Designing a minibinder against antibiotic biosynthesis monooxygenase

Target, antibiotic biosynthesis monooxygenase from Pseudomonadota: MAAGVILEVKAKPGTGDELVAFFRSILPETRAHDGCTSVETLRNSDDPDLVVVVEVWESREQYEKYLAWQRDRGTSARLIGRLAESPSIRHFELTDA

Starting binder: MREMEEILAELAEVSPDARRLAKSESFHGYFGYQGEKFLRENNPTRADMRAKVLEIINLFVHL

A model of the two together, with the target as the first chain:
């Protein structure tokens, strides 16, 4: 079942540009990962430090393997270290709508 | 912040995860930021500080 993922992150105050640059540096590799269908990065128009990454994967299992791989490499820790708050990750099924 | 760092050091003596994270630059960046904010915005007891330290550790362990 195709899986959607929404990652919402809040950068430390005034560092939204650096957070976007961090995603720019890592997301090409994400897009190339087995099972990744698409990745779009959105910045909140009213809060430049709030970033949302919308992902579609062939399966949740492939996404979770990717997360484990990023955790093992220290990438997840580098992301969290840039944040003012804990990240929010939400999981979805794609529908036919 | 000295008390929260002491709590982290105590946990590092008994937890491999805490010991590993105590050496991480990324962890300390987040820990320092969140710790200072927590202390400024609350009047925490030592128990409150310990719970916050554990919350931060668990975030890094699971993500």
């Amino acid at each position: 079942m195709a899986a959607g993922v929404i990652l919402e992150v809040k950068a430390k105050p005034g560092t939204g540009d650096e957070l976007v640059a961090f995603f720019r540096s890592i997301l090409p590799e994400t897009r190339a990962h087995d099972g990744c269908t698409s990745v779009e990065t959105l910045r909140n128009s009213d809060d430049p430090d709030l970033v949302v990454v919308v992902e579609v994967w062939e399966s949740r299992e492939q996404y979770e393997k990717y997360l484990a791989w990023q955790r093992d490499r220290g990438t997840s820790a580098r992301l969290i270290g840039r944040l003012a708050e804990s990240p929010s990750i939400r999981h979805f099924e794609l529908t036919d709508a | 912040m000295r008390e929260m760092e002491e709590i982290l050091a105590e946990l590092a003596e008994v937890s491999p995860d805490a010991r590993r994270l105590a050496k991480s630059e990324s962890f300390h960046g987040y820990f320092g930021y969140q710790g200072e904010k927590f202390l400024r915005e609350n009047n925490p007891t030592r128990a409150d500080m310990r719970a916050k330290v554990l919350e931060i550790i668990n975030l890094f362990v699971h993500l």

All structures and outcomes here are computed predictions, and none comes from a measurement.

The starting binder is the initial reference. Its Tyr30, in helix 3, lies against target Ile80, Leu83 and Glu85 and hydrogen-bonds to the Ser86 backbone, while its Val61, in helix 4, grazes target Arg71. Could histidine in place of Tyr30, with tyrosine in place of Val61, give a tighter hold? No, the predicted hold is looser. The variant has no reliable placement on the target, and the effects of the two substitutions cannot be separated.

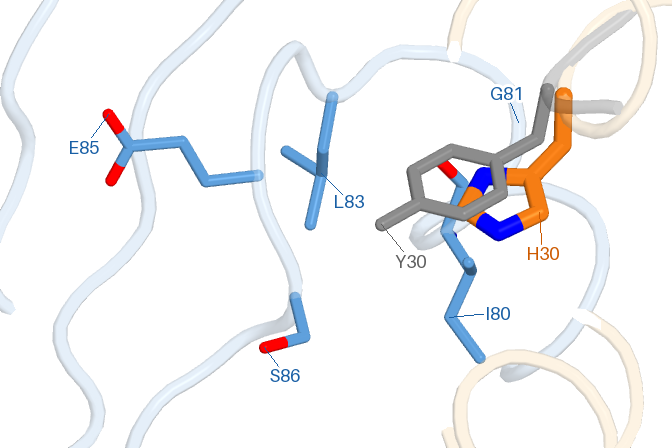
Histidine (orange) in place of Tyr30 (gray), overlaid on the reference pose, with target Ile80, Leu83, Glu85 and Ser86 (blue). In every panel, a dashed line is a polar contact in that particular model; the description keeps to bonds found in a majority of the models.

How should a variant with tryptophan in place of Tyr30, facing that same target patch, rank against the reference? Below it in predicted binding, and its position on the target is uncertain. Tryptophan is still aromatic, but may be too bulky and lacks tyrosine's hydroxyl.

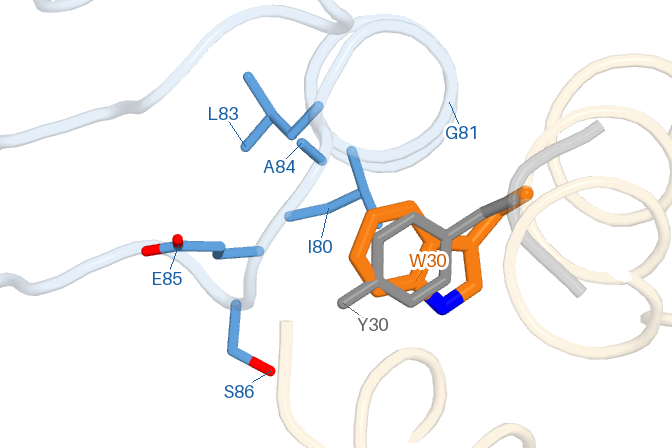
Tryptophan in place of Tyr30, with target Ile80, Leu83, Glu85 and Ser86.

Is leucine in place of Tyr30, beside the target's nonpolar Ile80 and Leu83, expected to increase affinity? No, a decrease is expected, and no dependable complex emerges. Leucine is hydrophobic but shorter, and its side chain cannot hydrogen-bond, which suggests that a greasy group alone is insufficient here.

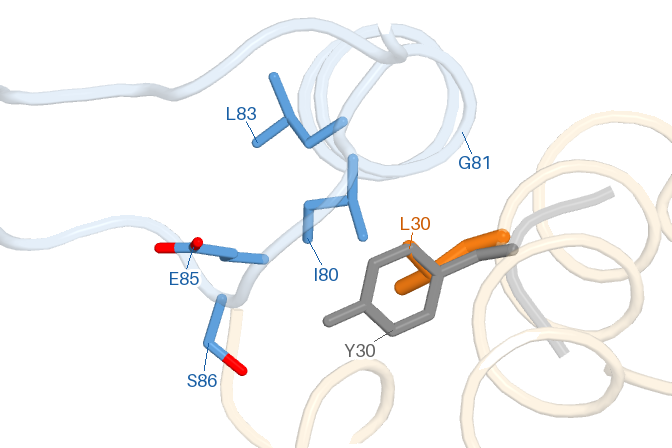
Leucine in place of Tyr30, with target Ile80, Leu83 and Ser86.

Phe60, in the binder's helix 4, rests on Ala77 and Ile80 of a target helix. Would skipping tyrosine in place of Phe60 mean missing a better binder? No, predicted binding declines. The new contacts are uncertain, but the added hydroxyl may be costly to bury against this nonpolar surface.

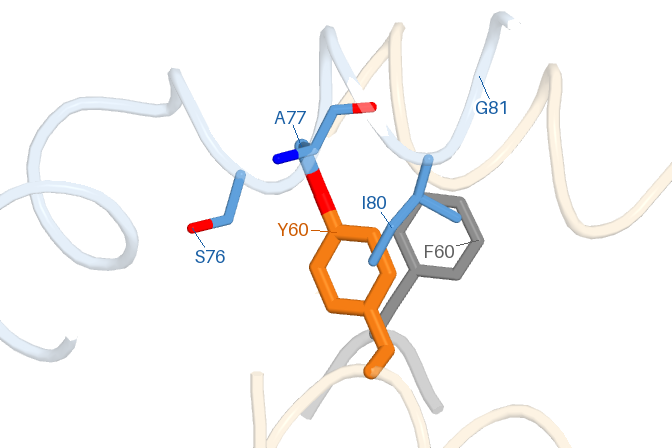
Tyrosine in place of Phe60, with target Ser76, Ala77 and Ile80.

The binder's terminal Leu63 touches target Ile80 and Pro87, and its backbone hydrogen-bonds to target Ser76. Is proline in place of Leu63, together with tyrosine in place of Phe60, enhancing, neutral or detrimental? Detrimental to predicted affinity, with no trustworthy pose. Proline has no backbone NH to donate, but Tyr60 is unfavorable alone, so proline's share is unknown.

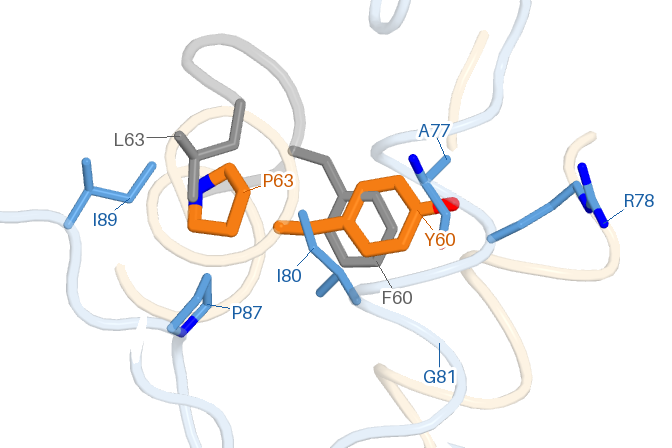
Proline in place of Leu63 and tyrosine in place of Phe60, overlaid on the reference pose, with target Ala77, Ile80 and Pro87.

Leu59, in the binder's helix 4, nestles against target Ile80, Ser86 and Pro87. With histidine in place of Leu59, is binding stronger or weaker? Weaker, by prediction, and the binder's placement is unresolved. A polar ring probably suits Ile80 and Pro87 less well than leucine's branched hydrocarbon does.

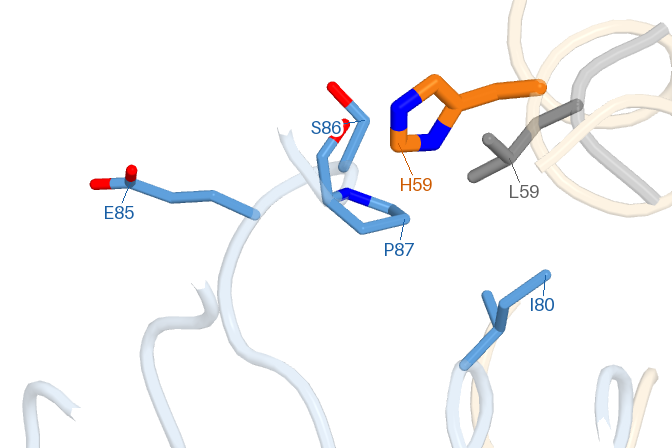
Histidine in place of Leu59, overlaid on the reference pose, with target Ile80, Ser86 and Pro87.

Could glutamine in place of Tyr30, the binder's hydrogen-bonding partner for target Ser86, tighten the hold? No, the computed hold loosens, and the contacts cannot be assigned reliably. Glutamine can form hydrogen bonds, but presumably cannot supply the ring's broad contact with target Ile80 and Leu83.

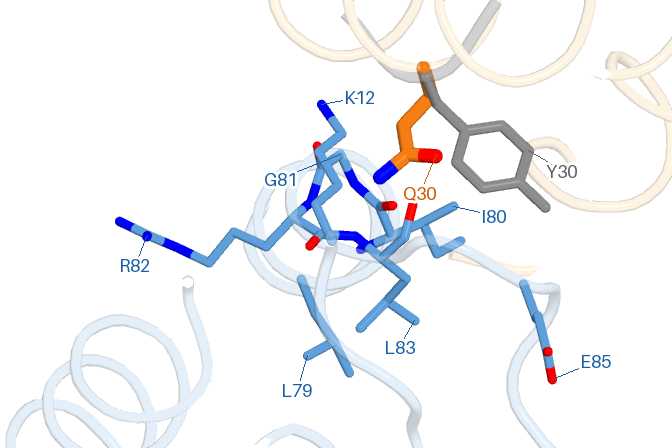
Glutamine in place of Tyr30, overlaid on the reference pose, with target Ile80, Leu83 and Glu85.

Where should phenylalanine in place of Leu63, the binder's end residue beside target Ser76, Ile80 and Pro87, rank against the reference? Far above it in predicted binding, and this variant becomes the reference. Phe63 keeps the contacts with target Ile80 and Pro87 and adds Leu79 and Ile89, while its backbone hydrogen bond moves from target Ser76 to Arg71. The larger ring appears to fill a hydrophobic recess between the target's helix and strand.

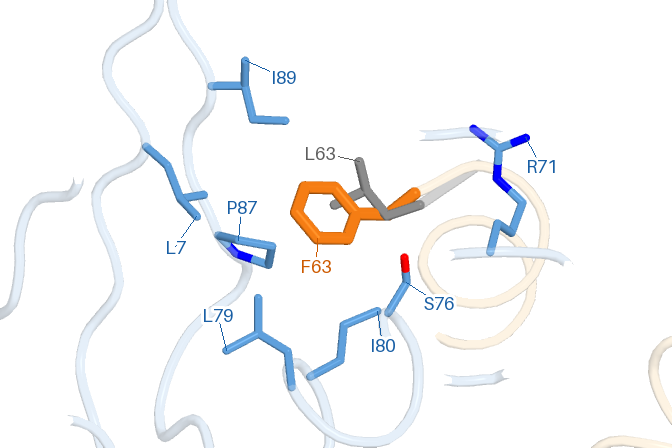
Phenylalanine in place of Leu63, with target Arg71, Leu79, Ile80, Pro87 and Ile89.

Binder Leu59 and Phe63 now share target Ile80 and Pro87. Is phenylalanine in place of Leu59, with tryptophan in place of Phe63, expected to raise affinity? No, a large decrease is expected, and no convincing bound arrangement appears. Two enlarged neighbors may crowd the same patch, although either substitution could be responsible.

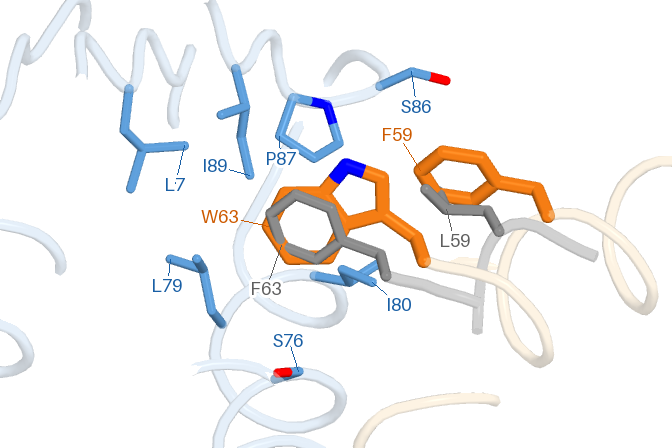
Tryptophan in place of Phe63 and phenylalanine in place of Leu59, with target Leu79, Ile80, Pro87 and Ile89.

Tyr33, in the binder's helix 3, lies across target loop residues Lys12, Pro13 and Ala84. Would leaving out glutamine in place of Tyr33 forfeit a better binder? No, modelled binding declines. Gln33 still touches Lys12 and hydrogen-bonds to the Ala84 backbone, but no longer packs against Pro13 or Ala84. Binder Ser26 also leaves target Ala77, and binder Gly29 loses its backbone hydrogen bond to Lys12. The new bond apparently does not repay the loss of the ring.

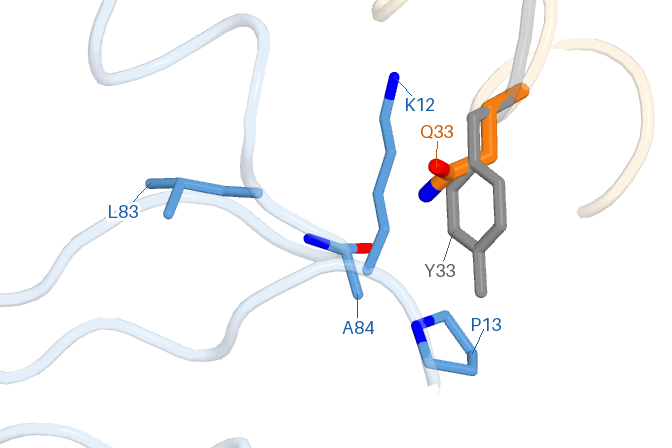
Glutamine in place of Tyr33, with target Lys12, Pro13 and Ala84.

Consider methionine in place of Phe60, the binder's ring over target Ala77 and Ile80. Is the effect enhancing, neutral or detrimental? Strongly detrimental to computed affinity, leaving the binding mode in doubt. Methionine is nonpolar too, but its flexible chain may be a poor stand-in for a flat, rigid ring.

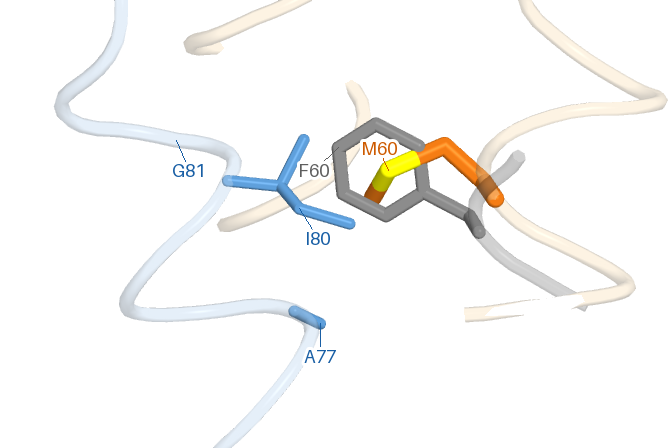
Methionine in place of Phe60, with target Ala77, Ile80 and Gly81.

In the binder's helix 3, Ser26 touches target Ala77, and the Gly29 backbone hydrogen-bonds to target Lys12. With aspartate in place of Ser26 and serine in place of Gly29, is binding stronger or weaker? Much stronger, as predicted, and both substitutions enter the reference. Asp26 contacts target Arg78 as well as Ala77. Ser29 keeps the backbone bond, adds hydrogen bonds to Lys12 and the target's Gly81 backbone, and sits against Gly81. Negative charge near arginine and a small, well-placed hydroxyl could each help, but neither is tested alone.

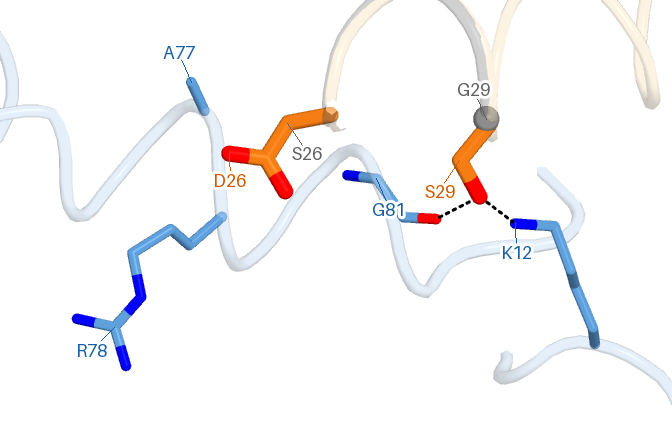
Aspartate in place of Ser26 and serine in place of Gly29, with target Lys12, Ala77, Arg78 and Gly81.

Gln34, also in the binder's helix 3, hydrogen-bonds to the backbone of target Ala84. Could valine in place of Gln34 give a tighter hold? Yes, the predicted hold is tighter, and Val34 joins the reference. Valine only brushes Ala84, and binder Ser29 loses its backbone bond to target Lys12, so the contacts do not explain the gain.

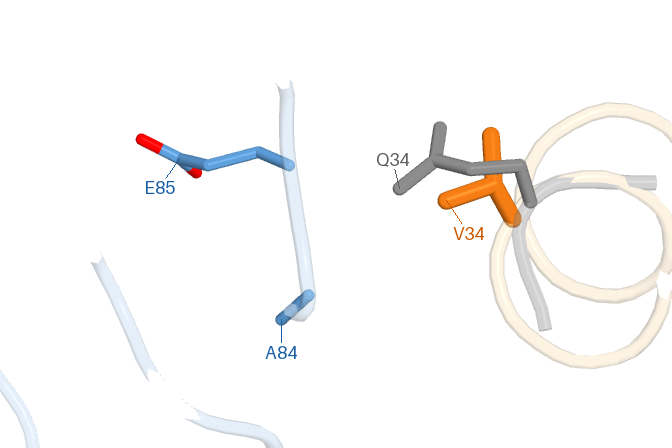
Valine in place of Gln34, with target Ala84 and Glu85.

His62, in the binder's helix 4, hydrogen-bonds through its backbone to target Arg71. How does arginine in place of His62 rank? About level in predicted binding, so the reference keeps histidine. Arg62 makes the same bond, which plausibly depends little on the side chain.

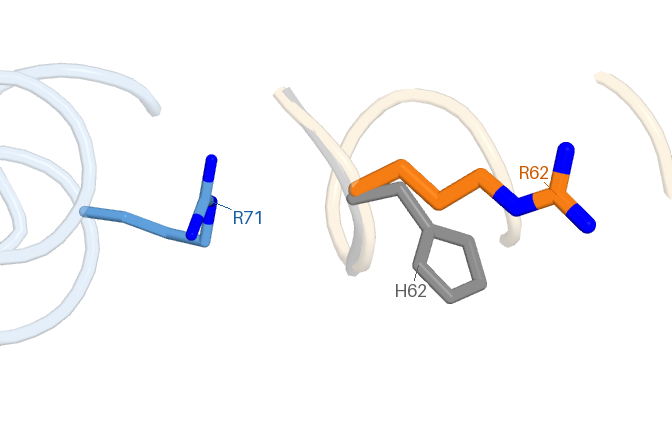
Arginine in place of His62, with target Arg71.

Binder Val34 scarcely reaches target Ala84. Is leucine in place of Val34 expected to increase affinity? No, a decrease is expected. Leu34 makes fuller contact with Ala84, but binder Leu59 loses touch with target Ser86. The longer side chain may nudge the rest of the interface out of position.

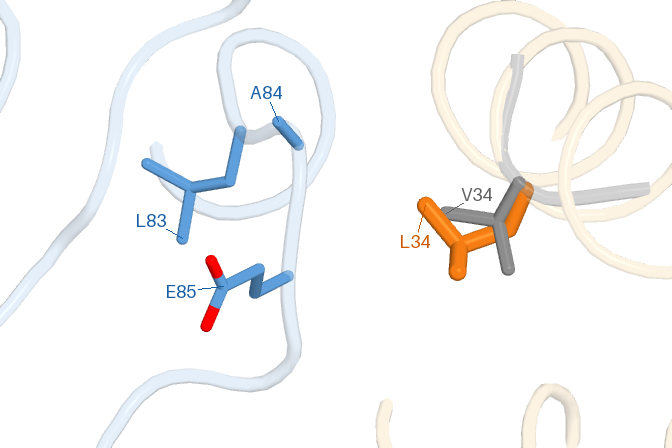
Leucine in place of Val34, with target Leu83, Ala84 and Glu85.

Would passing over glutamate in place of His62, whose backbone meets the target's positively charged Arg71, mean missing a better binder? No, predicted binding is about the same, and His62 stays. Glu62 shows only the same backbone bond, again suggesting that side-chain charge matters little here.

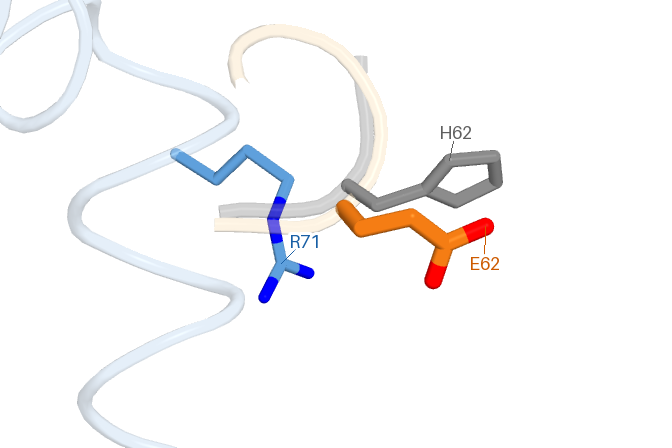
Glutamate in place of His62, with target Arg71.

Binder Tyr30 touches the target's acidic Glu85 as well as Ile80 and Leu83. Is lysine in place of Tyr30 enhancing, neutral or detrimental? Severely detrimental to predicted affinity, with no credible placement. Any attraction to Glu85 seems unable to replace tyrosine's ring and its bond to the target's Ser86 backbone.

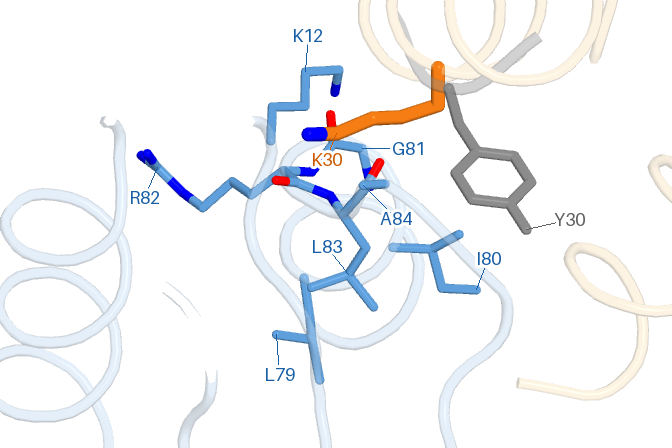
Lysine in place of Tyr30, overlaid on the reference pose, with target Lys12, Ile80, Leu83 and Ala84.

Binder Phe60 still covers target Ala77 and Ile80. Does leucine in place of Phe60 make binding stronger or weaker? Much weaker, as modelled. Leu60 touches target Ile80 and Pro87 but leaves Ala77. Binder Tyr30 and Phe63 gain packing against target Ser86 and Ser76, respectively, while binder Ser29 loses its packing against target Gly81, and binder Leu59 leaves Ile80 and Pro87. The smaller side chain seems to let the binder settle into a less favorable position.

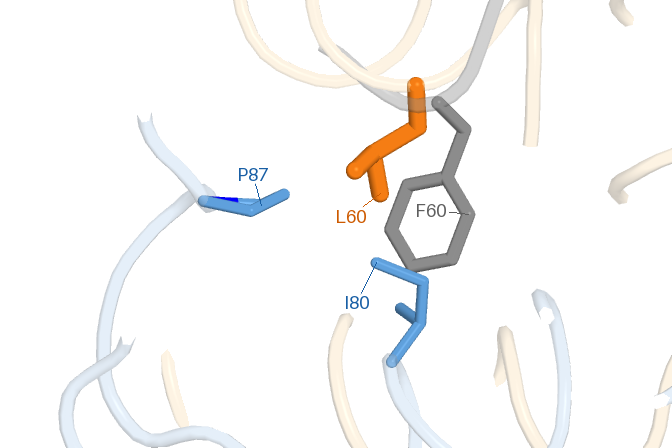
Leucine in place of Phe60, with the reference binder overlaid on the variant's pose, beside target Ile80 and Pro87.

The best design overall carries Asp26, Ser29, Val34 and Phe63, and ranks far above the starting binder in predicted binding, with a confidently modelled interface.

Its sequence: MREMEEILAELAEVSPDARRLAKSEDFHSYFGYVGEKFLRENNPTRADMRAKVLEIINLFVHF

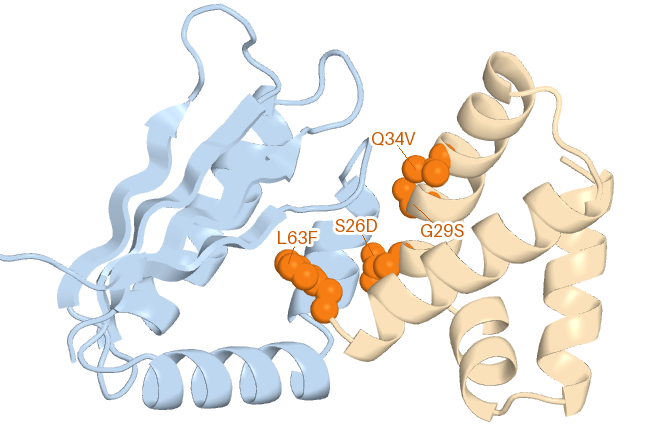
The final complex, with the target pale blue, the binder pale orange and the side chains that differ from the start as orange spheres.

The predictions favor a binder that surrounds target Ile80 with closely fitted hydrophobic side chains: leucine at binder position 59, phenylalanine at 60, and phenylalanine at 63 to reach target Leu79 and Ile89. They also favor tyrosine at 30, which combines packing with a hydrogen bond to the target's Ser86 backbone, and tyrosine at 33 across target Lys12, Pro13 and Ala84. Beside this core, they prefer binder Asp26 and Ser29, tested only as a pair, facing target Arg78, Lys12 and Gly81. Valine outranks glutamine and leucine at binder position 34, while position 62 binds through its backbone and accepts histidine, arginine or glutamate.

The predictions argue against replacing binder Tyr30 or Phe60, even with another aromatic residue, against glutamine at 33 or histidine at 59, and against enlarging 59 and 63 together. An added contact can come at the expense of others, so each substitution is best judged across the whole interface.